The starting design is an antibody Fv that sits against a YlxR family protein from Arthrobacter, using all three heavy-chain (HC) CDR loops and the first and third of the light chain (LC). Every structure and binding outcome here is a computed prediction, untested by experiment.

Target sequence: MQQRAPEAAPPQRTCIGCRRREDQAVLLRLAVEEIGGVATVVVDPVRRRPGRGAWMHHEPECVELAVKRHAFGRAFRAKVDSSAVVDQFRAHDEAATTAGPRHTNRPT

Starting design: VH: QVQLVQSGAEVKKPGASVKVSCKAFGYNFTLYPLHWVRQAPGQGLEWVGWISPLVGESNYAQKFQGRVTMTRDTSISTAYMELSRLRSDDTAVYYCARLRPFNPSSPIWGQGTMVTVSS VL: DIQMTQSPSSVSASVGDRVTIACRASESIDDRLNWYQQRPGKAPQLLIYAATKLKSGVPSRFSGSGSGTDFTLTINSLQPEDFATYYCQQIYRYHLTFGGGTKLEIK

Computed backbone of the complex, before any changes:
């Protein structure tokens, strides 16, 4: 049976955190902008920011893997400030009032 | 306690739209994607799509493209799924679920919302 | 998308029996497979994650095996509460997909 795809299959991208390939439609695009003279990693949800993009799952686990693997700098081939993106995920996790036991399968 | 609570059952006519809500309790709503899954009577589970509450980005299964819209209101920790141009084969229970592929041991499912489409 | 083929579609069995349900993925999904139990009128409930790991509180008569493309759920010594529908789910790709289900009925 022939599997029917849309007129053009979406491009696949690799998550910089977990390194799994996905259709890019399910990944968060990250881009770099100059903010205060600093090359800063920003979330690009509409995928219209110019320049090199990087792709990552909407999962705190993938953010932590990207930090551990130094993936932001590697992906953008530059020294970049990723702290705003990382802190955004960490701050939301820390704000949880009744979160269950933490579940981590990631190396530390 | 962590739970997802959905809006009540809906009865609709063909051609109408339905909007199902899913309110999150007991966890940080914005951190985790929320999935929608439906189940027609006597049938299996069918993935509809997901939304990132953090950025508001959503992605849909191909068969629902153009008819489904997923949104959220982070101020009340609530996600919505709207399905338009309803037809009889859209009759199903619609679930919201927090499904975590990278930490799969604790999925959270809503109680389901029955949507009946009949003339 | 990864297609999940589940068999059998239904099975009749008696309390005390051993039942085996199979699930096959159209491509390797490593151990990224869940098994759910669904009772009528209720949301699915996780039984097994990562192909073989029992969720906390699930009775030990449930077990999972397999990796890659071929997976099995086994229920030893069926109990009355086990008569339900069972689904496998791949969690390898983000476009999550489910097996067609196996309805377990009392003989």
């Amino acid at each position: 049976m022939q599997q029917r795809a849309p007129e053009a299959a979406p491009p696949q991208r690799t998550c910089i955190g977990c390194r799994r390939r996905e259709d890019q439609a399910v990944l968060l695009r990250l881009a770099v902008e100059e903010i205060g003279g600093v090359a800063t990693v920003v979330v690009d949800p509409v995928r219209r920011r110019p320049g090199r993009g990087a792709w990552m799952h909407h999962e705190p686990e993938c953010v932590e893997l990207a930090v551990k693997r130094h993936a932001f700098g590697r992906a953008f081939r530059a020294k970049v400030d990723s702290s705003a993106v990382v802190d955004q995920f960490r701050a939301h996790d820390e704000a949880a009032t009744t979160a269950g036991p933490r579940h981590t399968n990631r190396p530390t | 306690q962590v739970q997802l609570v959905q809006s009540g059952a809906e009865v609709k006519k063909p051609g109408a739209s339905v909007k199902v809500s899913c309110k999150a309790f007991g966890y940080n709503f914005t951190l985790y994607p929320l999935h929608w899954v439906r189940q027609a009577p006597g049938q299996g589970l069918e993935w509809v799509g997901w939304i990132s509450p953090l950025v508001g980005e959503s992605n849909y299964a191909q068969k629902f493209q153009g008819r489904v819209t997923m949104t959220r209101d982070t101020s009340i920790s609530t996600a919505y799924m709207e399905l338009s141009r309803l037809r009889s084969d859209d009759t199903a229970v619609y679930y919201c679920a927090r499904l975590r592929p990278f930490n799969p041991s604790s999925p959270i499912w809503g109680q389901g919302t029955m949507v009946t489409v009949s003339s | 998308d990864i297609q999940m083929t589940q068999s059998p579609s239904s099975v009749s069995a008696s309390v005390g029996d051993r039942v085996t349900i199979a699930c096959r993925a159209s491509e390797s999904i490593d151990d990224r497979l869940n098994w759910y139990q669904q009772r009528p009128g209720k949301a699915p409930q996780l039984l097994i994650y990562a192909a073989t790991k029992l969720k906390s509180g699930v009775p030990s008569r449930f077990s999972g095996s397999g990796s890659g493309t071929d997976f099995t759920l086994t229920i030893n010594s069926l109990q009355p509460e086990d008569f339900a529908t069972y689904y496998c789910q791949q969690i390898y790709r983000y476009h999550l997909t489910f097996g067609g289900g196996t309805k377990l009925e009392i003989k």

Numbering runs sequentially along each chain. Binder residues are marked HC or LC, and unmarked residues belong to the target.

HC Pro33, HC Trp50 and HC Ser52 gather around the target's His58, while HC Leu31 and HC Leu54 rest on Phe89. CDR-H3 meets an acidic patch containing Glu59 and Glu61, and the LC reaches Arg20 and Glu22. Each mutant is built on and compared with the best design so far, called the template.

Problem: What is the binding consequence of HC Gly26Ala?

Solution: Binding is predicted to be unaltered, and the template stays. This CDR-H1 glycine has no lasting contact with the target. The mutant cannot be placed reliably, so what the added methyl group does is uncertain.

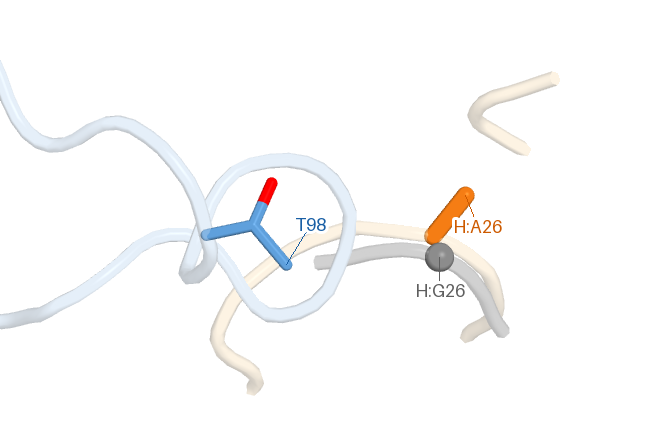
HC Gly26Ala is shown with Thr98, with the old residue in gray, the new one in orange and the target's in blue. In every panel, a dashed line is a polar contact in that particular model; the text goes by what most predictions agree on, which may be fewer bonds.

Problem: How would you describe the impact of HC Glu57Leu on binding?

Solution: Positive, by prediction, and this mutant becomes the template. The CDR-H2 position trades a salt bridge with Arg47 for packing against Leu28, while HC Val55 loses touch with Leu28 and Pro45. A nonpolar side chain seems to suit this largely hydrophobic patch better than a charge.

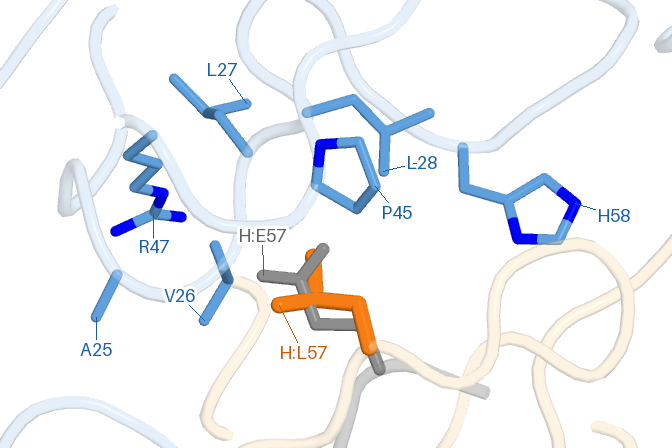
HC Glu57Leu is shown with target Val26, Leu28, Pro45 and Arg47.

Problem: With HC Phe102Leu, would the binder hold the target more firmly?

Solution: No, it is expected to hold about as firmly as before, so the template stands. In CDR-H3, the phenylalanine touches Cys18, Arg20, His57, Glu59, Glu61 and Cys62. Leucine keeps Cys18, Glu59 and Cys62 in a shifted pose, and HC Asn103 gains a hydrogen bond to Glu61. The aromatic ring appears dispensable.

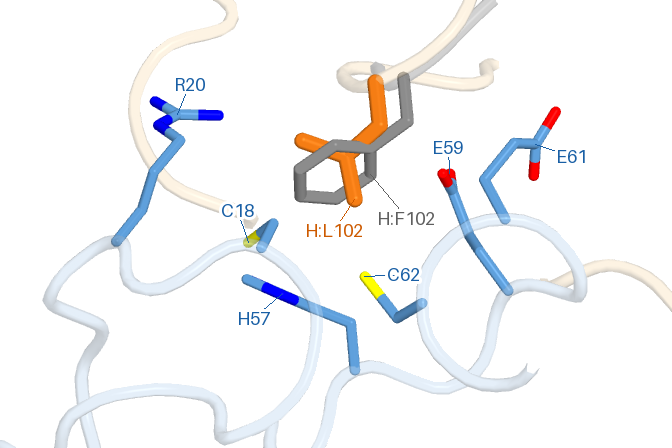
HC Phe102Leu is shown with target Cys18, Glu59, Glu61 and Cys62.

Problem: What does HC Phe102Asp mean for binding?

Solution: Predicted binding is greatly reduced, and the edit is dropped. No reliable pose emerges to show what replaces the ring's broad packing. A plausible cause is repulsion between the aspartate and Glu59 and Glu61.

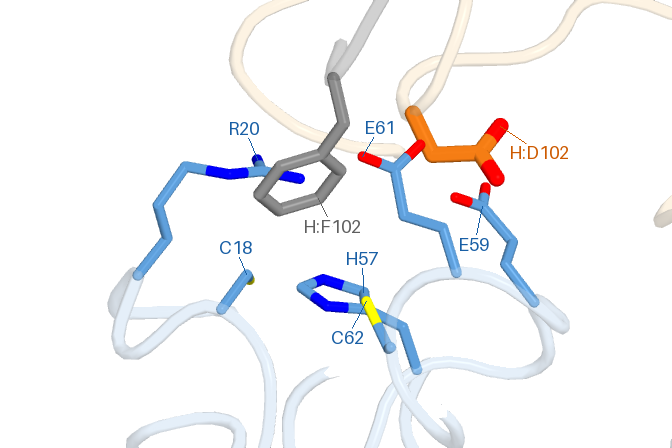
HC Phe102Asp is shown with target Cys18, Glu59, Glu61 and Cys62.

Problem: What impact does HC Pro101Arg + HC Phe102Leu have?

Solution: Most likely a positive one, as modelled, and both edits join the template. Where proline only grazes Glu59, arginine forms a salt bridge with it, and also lies against His57 and hydrogen-bonds to it. HC Leu102 retains only Glu61 from the ring's contacts, and LC Asp30 gains a salt bridge with Arg20. Since the leucine alone is neutral, the arginine probably supplies the gain by complementing the acidic patch.

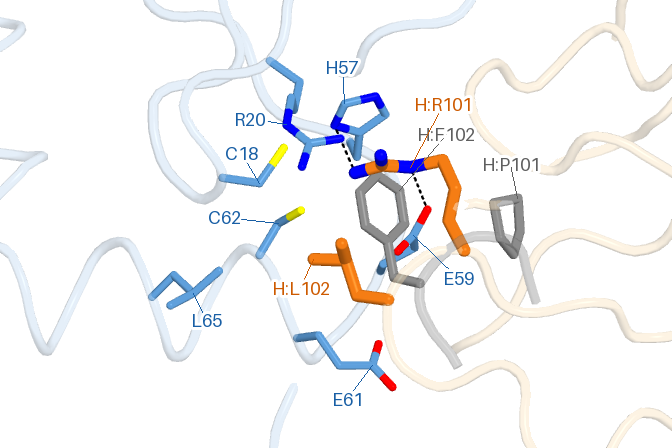
HC Pro101Arg + HC Phe102Leu is shown with target His57, Glu59 and Glu61.

Problem: Would HC Asn103Arg give a firmer hold?

Solution: No, the computed hold is about the same, and the template is unchanged. Both side chains lie against Glu61, and arginine adds a salt bridge to it. That may be worth little because HC Arg100 already pairs with this glutamate.

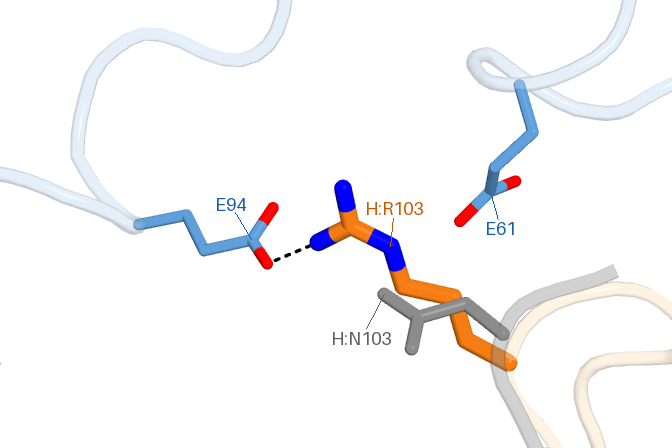
HC Asn103Arg is shown with target Glu61 and Glu94.

Problem: How does binding respond to HC Val55Thr?

Solution: It is predicted to weaken, so valine stays. In the current template this CDR-H2 valine contacts Leu28 and Pro45; threonine keeps only Pro45, and the pose moves. The two are similar in size, which suggests that a hydroxyl suits this nonpolar spot less well than a methyl.

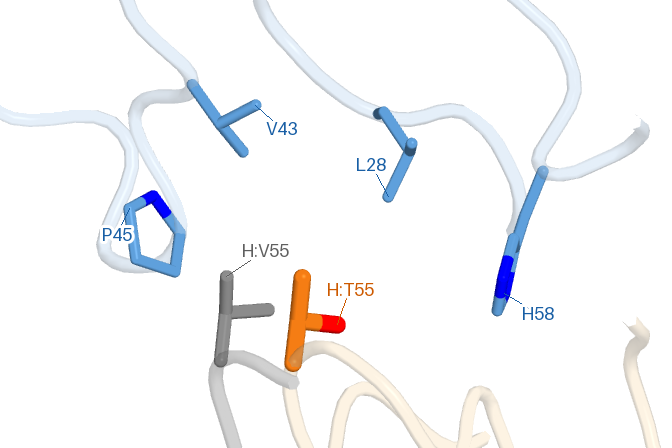
HC Val55Thr is shown with target Leu28, Val43 and Pro45.

Problem: How would you describe the effect of HC Leu102Tyr + LC Tyr94His?

Solution: Negative, according to the prediction, and neither edit is kept. HC Tyr102 spreads beyond Glu61 to Cys18, His57, Glu59 and Cys62. In CDR-L3, however, histidine keeps only the Val26 contact, giving up hydrogen bonds with Glu22, His58 and Glu59. HC Arg101 also switches its salt bridge from Glu59 to Glu22. The disrupted polar network may outweigh the added packing, though the edits are not tested separately.

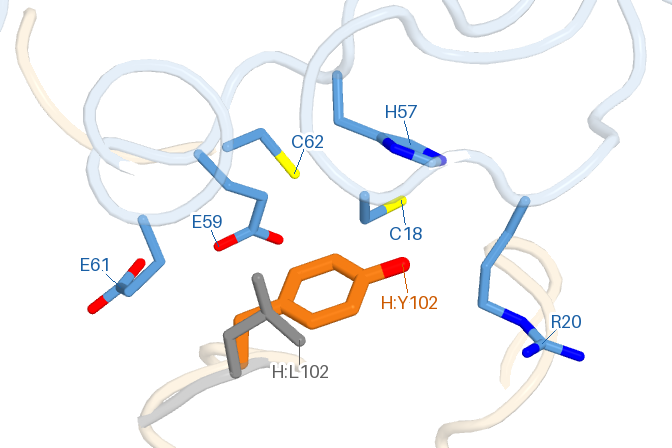
HC Leu102Tyr is shown with target Cys18, His57, Glu59 and Glu61, with the old binder overlaid on the new pose.

Problem: With LC Arg32Phe, would the binder grip more firmly?

Solution: Yes, the modelled grip is firmer, and the edit is carried forward. The CDR-L1 arginine only brushes Arg20, whereas phenylalanine packs against it. An aromatic face can lie along an arginine without bringing like charges together, which probably explains the gain.

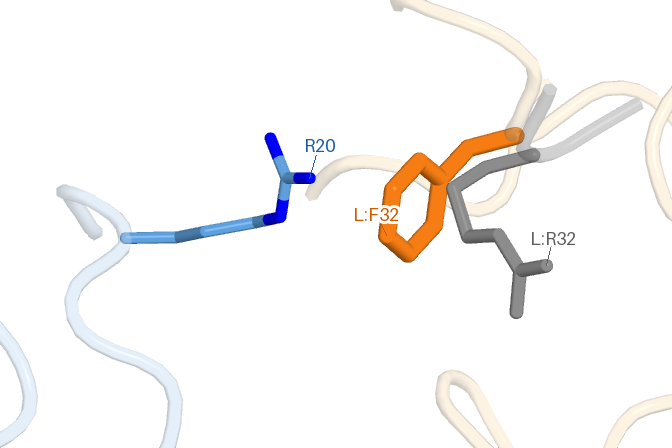
LC Arg32Phe is shown with target Arg20.

Problem: What is the consequence of HC Val55Thr on this updated template?

Solution: Reduced binding is again predicted, and the edit is discarded. Threonine once more keeps Pro45 and loses Leu28. HC Thr30 and HC Leu31 gain backbone hydrogen bonds to His58, but HC Trp50 loses its packing there. The repeat strengthens the case for a nonpolar side chain.

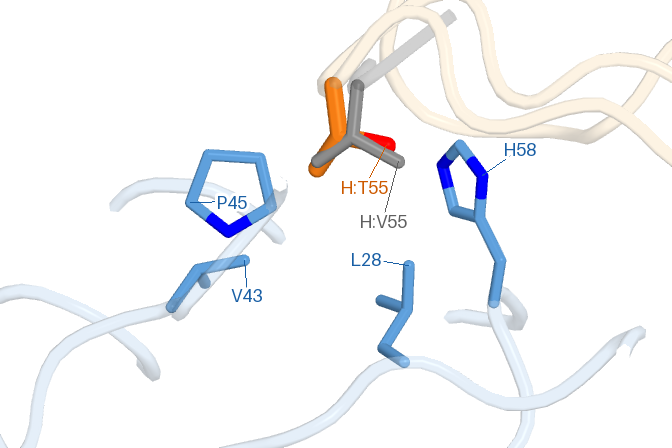
HC Val55Thr is shown with target Leu28, Pro45 and His58.

Problem: What is the impact of HC Val55Thr + HC Leu57Ile + HC Asn103Arg?

Solution: The expected impact is negative, so the template holds. HC Thr55 lacks the Leu28 contact, HC position 57 moves from Val26 to Pro45, and HC Arg103 simply rests on Glu61 as asparagine does. Threonine is the likeliest culprit, given its showing alone.

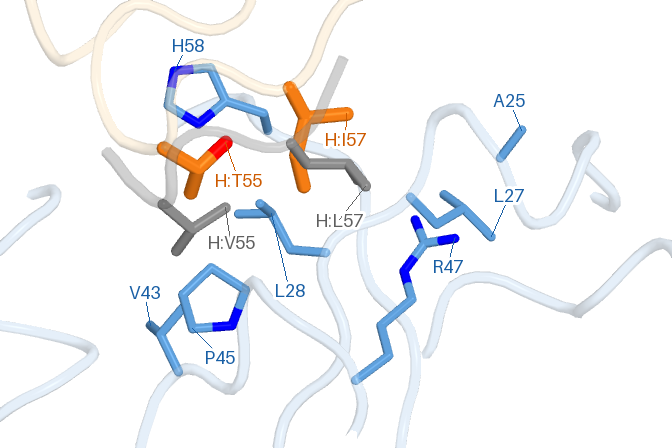
HC Val55Thr + HC Leu57Ile is shown with target Leu28, Pro45 and His58.

Problem: Would HC Arg100Thr + LC Arg93Lys tighten the hold?

Solution: No, the predicted hold is far weaker, and both edits are dropped. Threonine gives up the salt bridge with Glu61 and scarcely reaches Glu59. The CDR-L3 lysine keeps the Glu22 contact, adding a hydrogen bond to Gln12 and a salt bridge with Asp23. These gains apparently cannot replace the lost bridge, although neither edit is isolated.

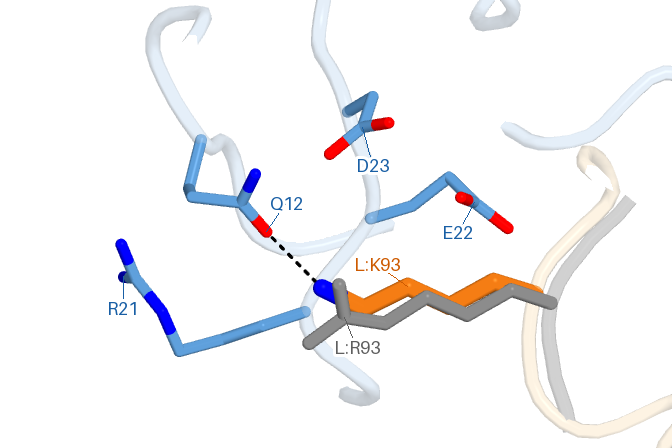
LC Arg93Lys is shown with target Gln12, Glu22 and Asp23.

Problem: What does HC Ser52His + HC Asn103Tyr do to binding?

Solution: Computed binding falls sharply, and the template stays. In CDR-H2, histidine still touches His58 but lacks serine's hydrogen bond. HC Pro33 and HC Trp50 also come away from His58, and HC Val55 from Leu28. Tyrosine preserves the contact with Glu61, so crowding around His58 is the more plausible cause, though unproven.

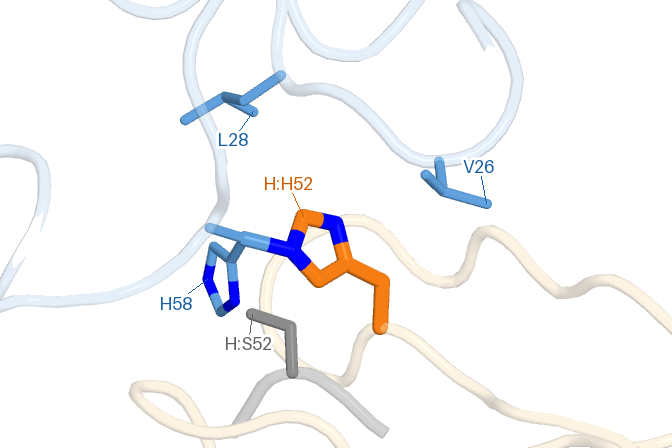
HC Ser52His is shown with target Val26, Leu28 and His58.

Problem: How would you rate the impact of HC Asn28His + HC Arg100Tyr + LC Asp30Gln?

Solution: Strongly negative, as modelled, and nothing is kept. Histidine turns a glancing CDR-H1 contact into packing against His92 and Asp93. Tyrosine loses the Glu61 salt bridge, glutamine reduces the Arg20 salt bridge to a hydrogen bond, and the pose shifts. The missing charge pairs may well drive the loss.

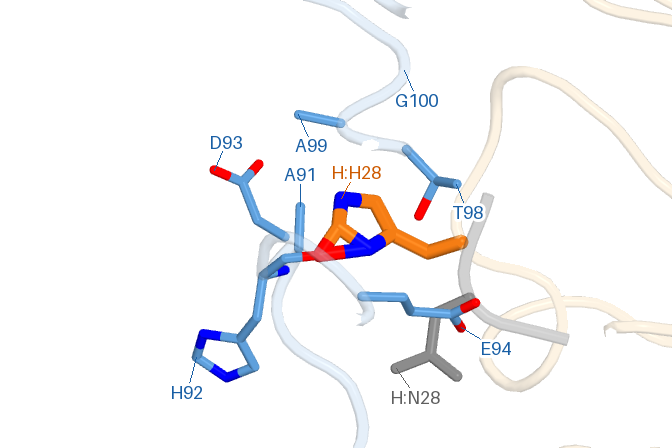
HC Asn28His is shown with target Ala91, His92 and Asp93.

Problem: With HC Asn28Asp + HC Arg100Thr + HC Leu102Glu, would the binder hold on more firmly?

Solution: No, it is predicted to hold much less firmly, and the template remains. Aspartate settles against His92, threonine exchanges the Glu61 salt bridge for contact with Glu59, and glutamate adds packing against Cys18 and Cys62 and a backbone hydrogen bond to Glu59. The pose moves, and HC Arg101 loses its Glu59 salt bridge. Making CDR-H3 more negative probably sets it against the acidic patch.

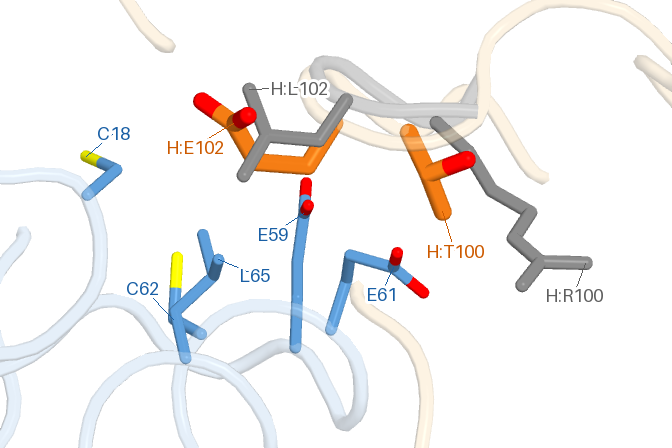
HC Arg100Thr + HC Leu102Glu is shown with target Cys18, Glu59, Glu61 and Cys62.

Problem: What is the binding consequence of HC Leu57Ile + HC Asn103Arg + LC His95Pro?

Solution: Enhanced binding is predicted, and all three edits enter the template. In a shifted pose, isoleucine contacts Pro45 and His58 in place of Val26, while arginine stays on Glu61 and forms a salt bridge with Glu64. LC Tyr92 engages Arg20 as LC Asp30 loses its bridge there. Neither residue at LC position 95 makes steady contact, but proline may reshape CDR-L3. No single edit can take the credit.

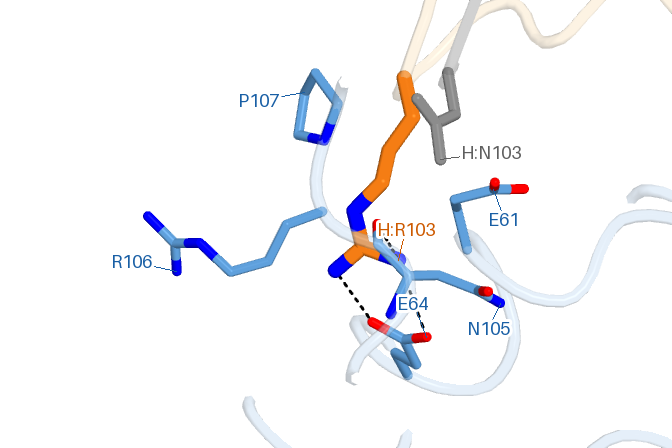
HC Asn103Arg is shown with target Glu61 and Glu64.

Problem: What effect does HC Arg103Leu + LC Arg93Tyr have?

Solution: Most likely a negative one, by prediction, so both arginines stay. Leucine keeps the Glu61 contact but cannot pair with Glu64. Tyrosine leaves Arg20 and only skims Arg21 and Glu22 as the pose changes. Either loss could contribute.

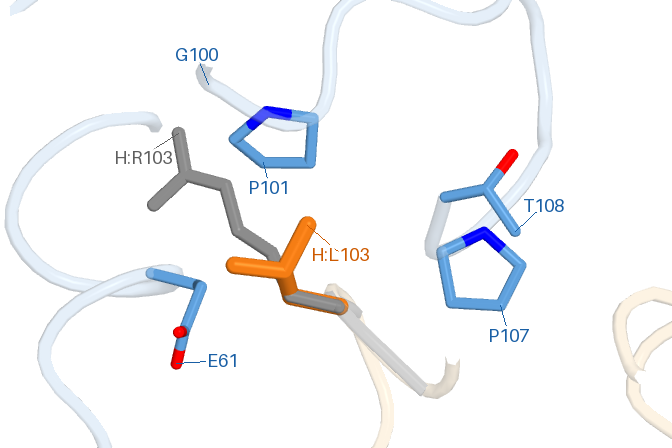
HC Arg103Leu is shown with target Glu61 and Pro107, with the old binder overlaid on the new pose.

Problem: Would HC Ile57Gln + HC Arg103Asn + LC Pro95His give a firmer grip?

Solution: No, a looser grip is expected, and the template is retained. Glutamine leaves Pro45 but hydrogen-bonds to His58 and the backbone of Ala25 and Leu27. Asparagine forfeits the Glu64 salt bridge, histidine makes no steady contact, and the pose shifts. The new hydrogen bonds seem not to repay what is lost, though the blame cannot be divided among the edits.

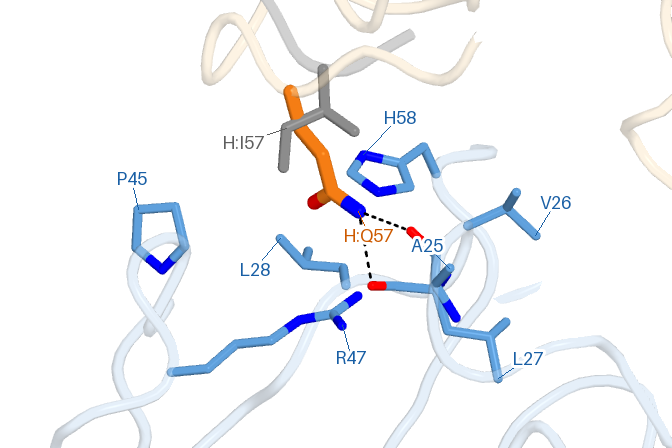
HC Ile57Gln is shown with target Ala25, Leu27, Pro45 and His58.

The best design overall carries HC Glu57Ile + HC Pro101Arg + HC Phe102Leu + HC Asn103Arg + LC Arg32Phe + LC His95Pro. It is predicted to bind far better than the starting design, and its interface is modelled with confidence.

Final design: VH: QVQLVQSGAEVKKPGASVKVSCKAFGYNFTLYPLHWVRQAPGQGLEWVGWISPLVGISNYAQKFQGRVTMTRDTSISTAYMELSRLRSDDTAVYYCARLRRLRPSSPIWGQGTMVTVSS VL: DIQMTQSPSSVSASVGDRVTIACRASESIDDFLNWYQQRPGKAPQLLIYAATKLKSGVPSRFSGSGSGTDFTLTINSLQPEDFATYYCQQIYRYPLTFGGGTKLEIK

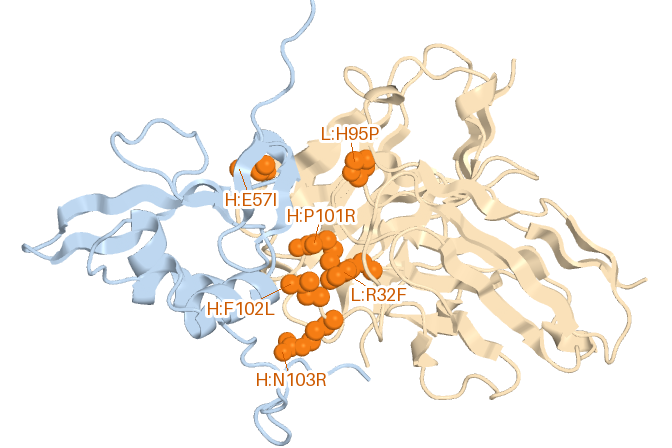
The whole final complex is shown with the target in pale blue, the binder in pale orange and the side chains that differ from the start as orange spheres.

Against this target, the predictions favor a positively charged CDR-H3, with HC Arg100 paired to Glu61, HC Arg101 to Glu59 and HC Arg103 to Glu64. Leucine suffices at HC position 102. Around His58 they favor a small hydrogen-bonding residue, HC Ser52, flanked by HC Pro33 and HC Trp50, while HC Leu31 and HC Leu54 cover Phe89. LC Tyr94 links Glu22, His57 and Glu59, and LC Tyr92 and LC Arg93 lie against Arg20.

Nonpolar side chains are preferred at HC positions 55 and 57, and phenylalanine over arginine at LC position 32, although of these only HC Ile57 makes clear contact in the final pose. The predictions argue against acidic residues at HC position 102, threonine at HC position 55, and combinations that remove HC Arg100, enlarge HC Ser52 or replace LC Tyr94, even when new contacts appear elsewhere.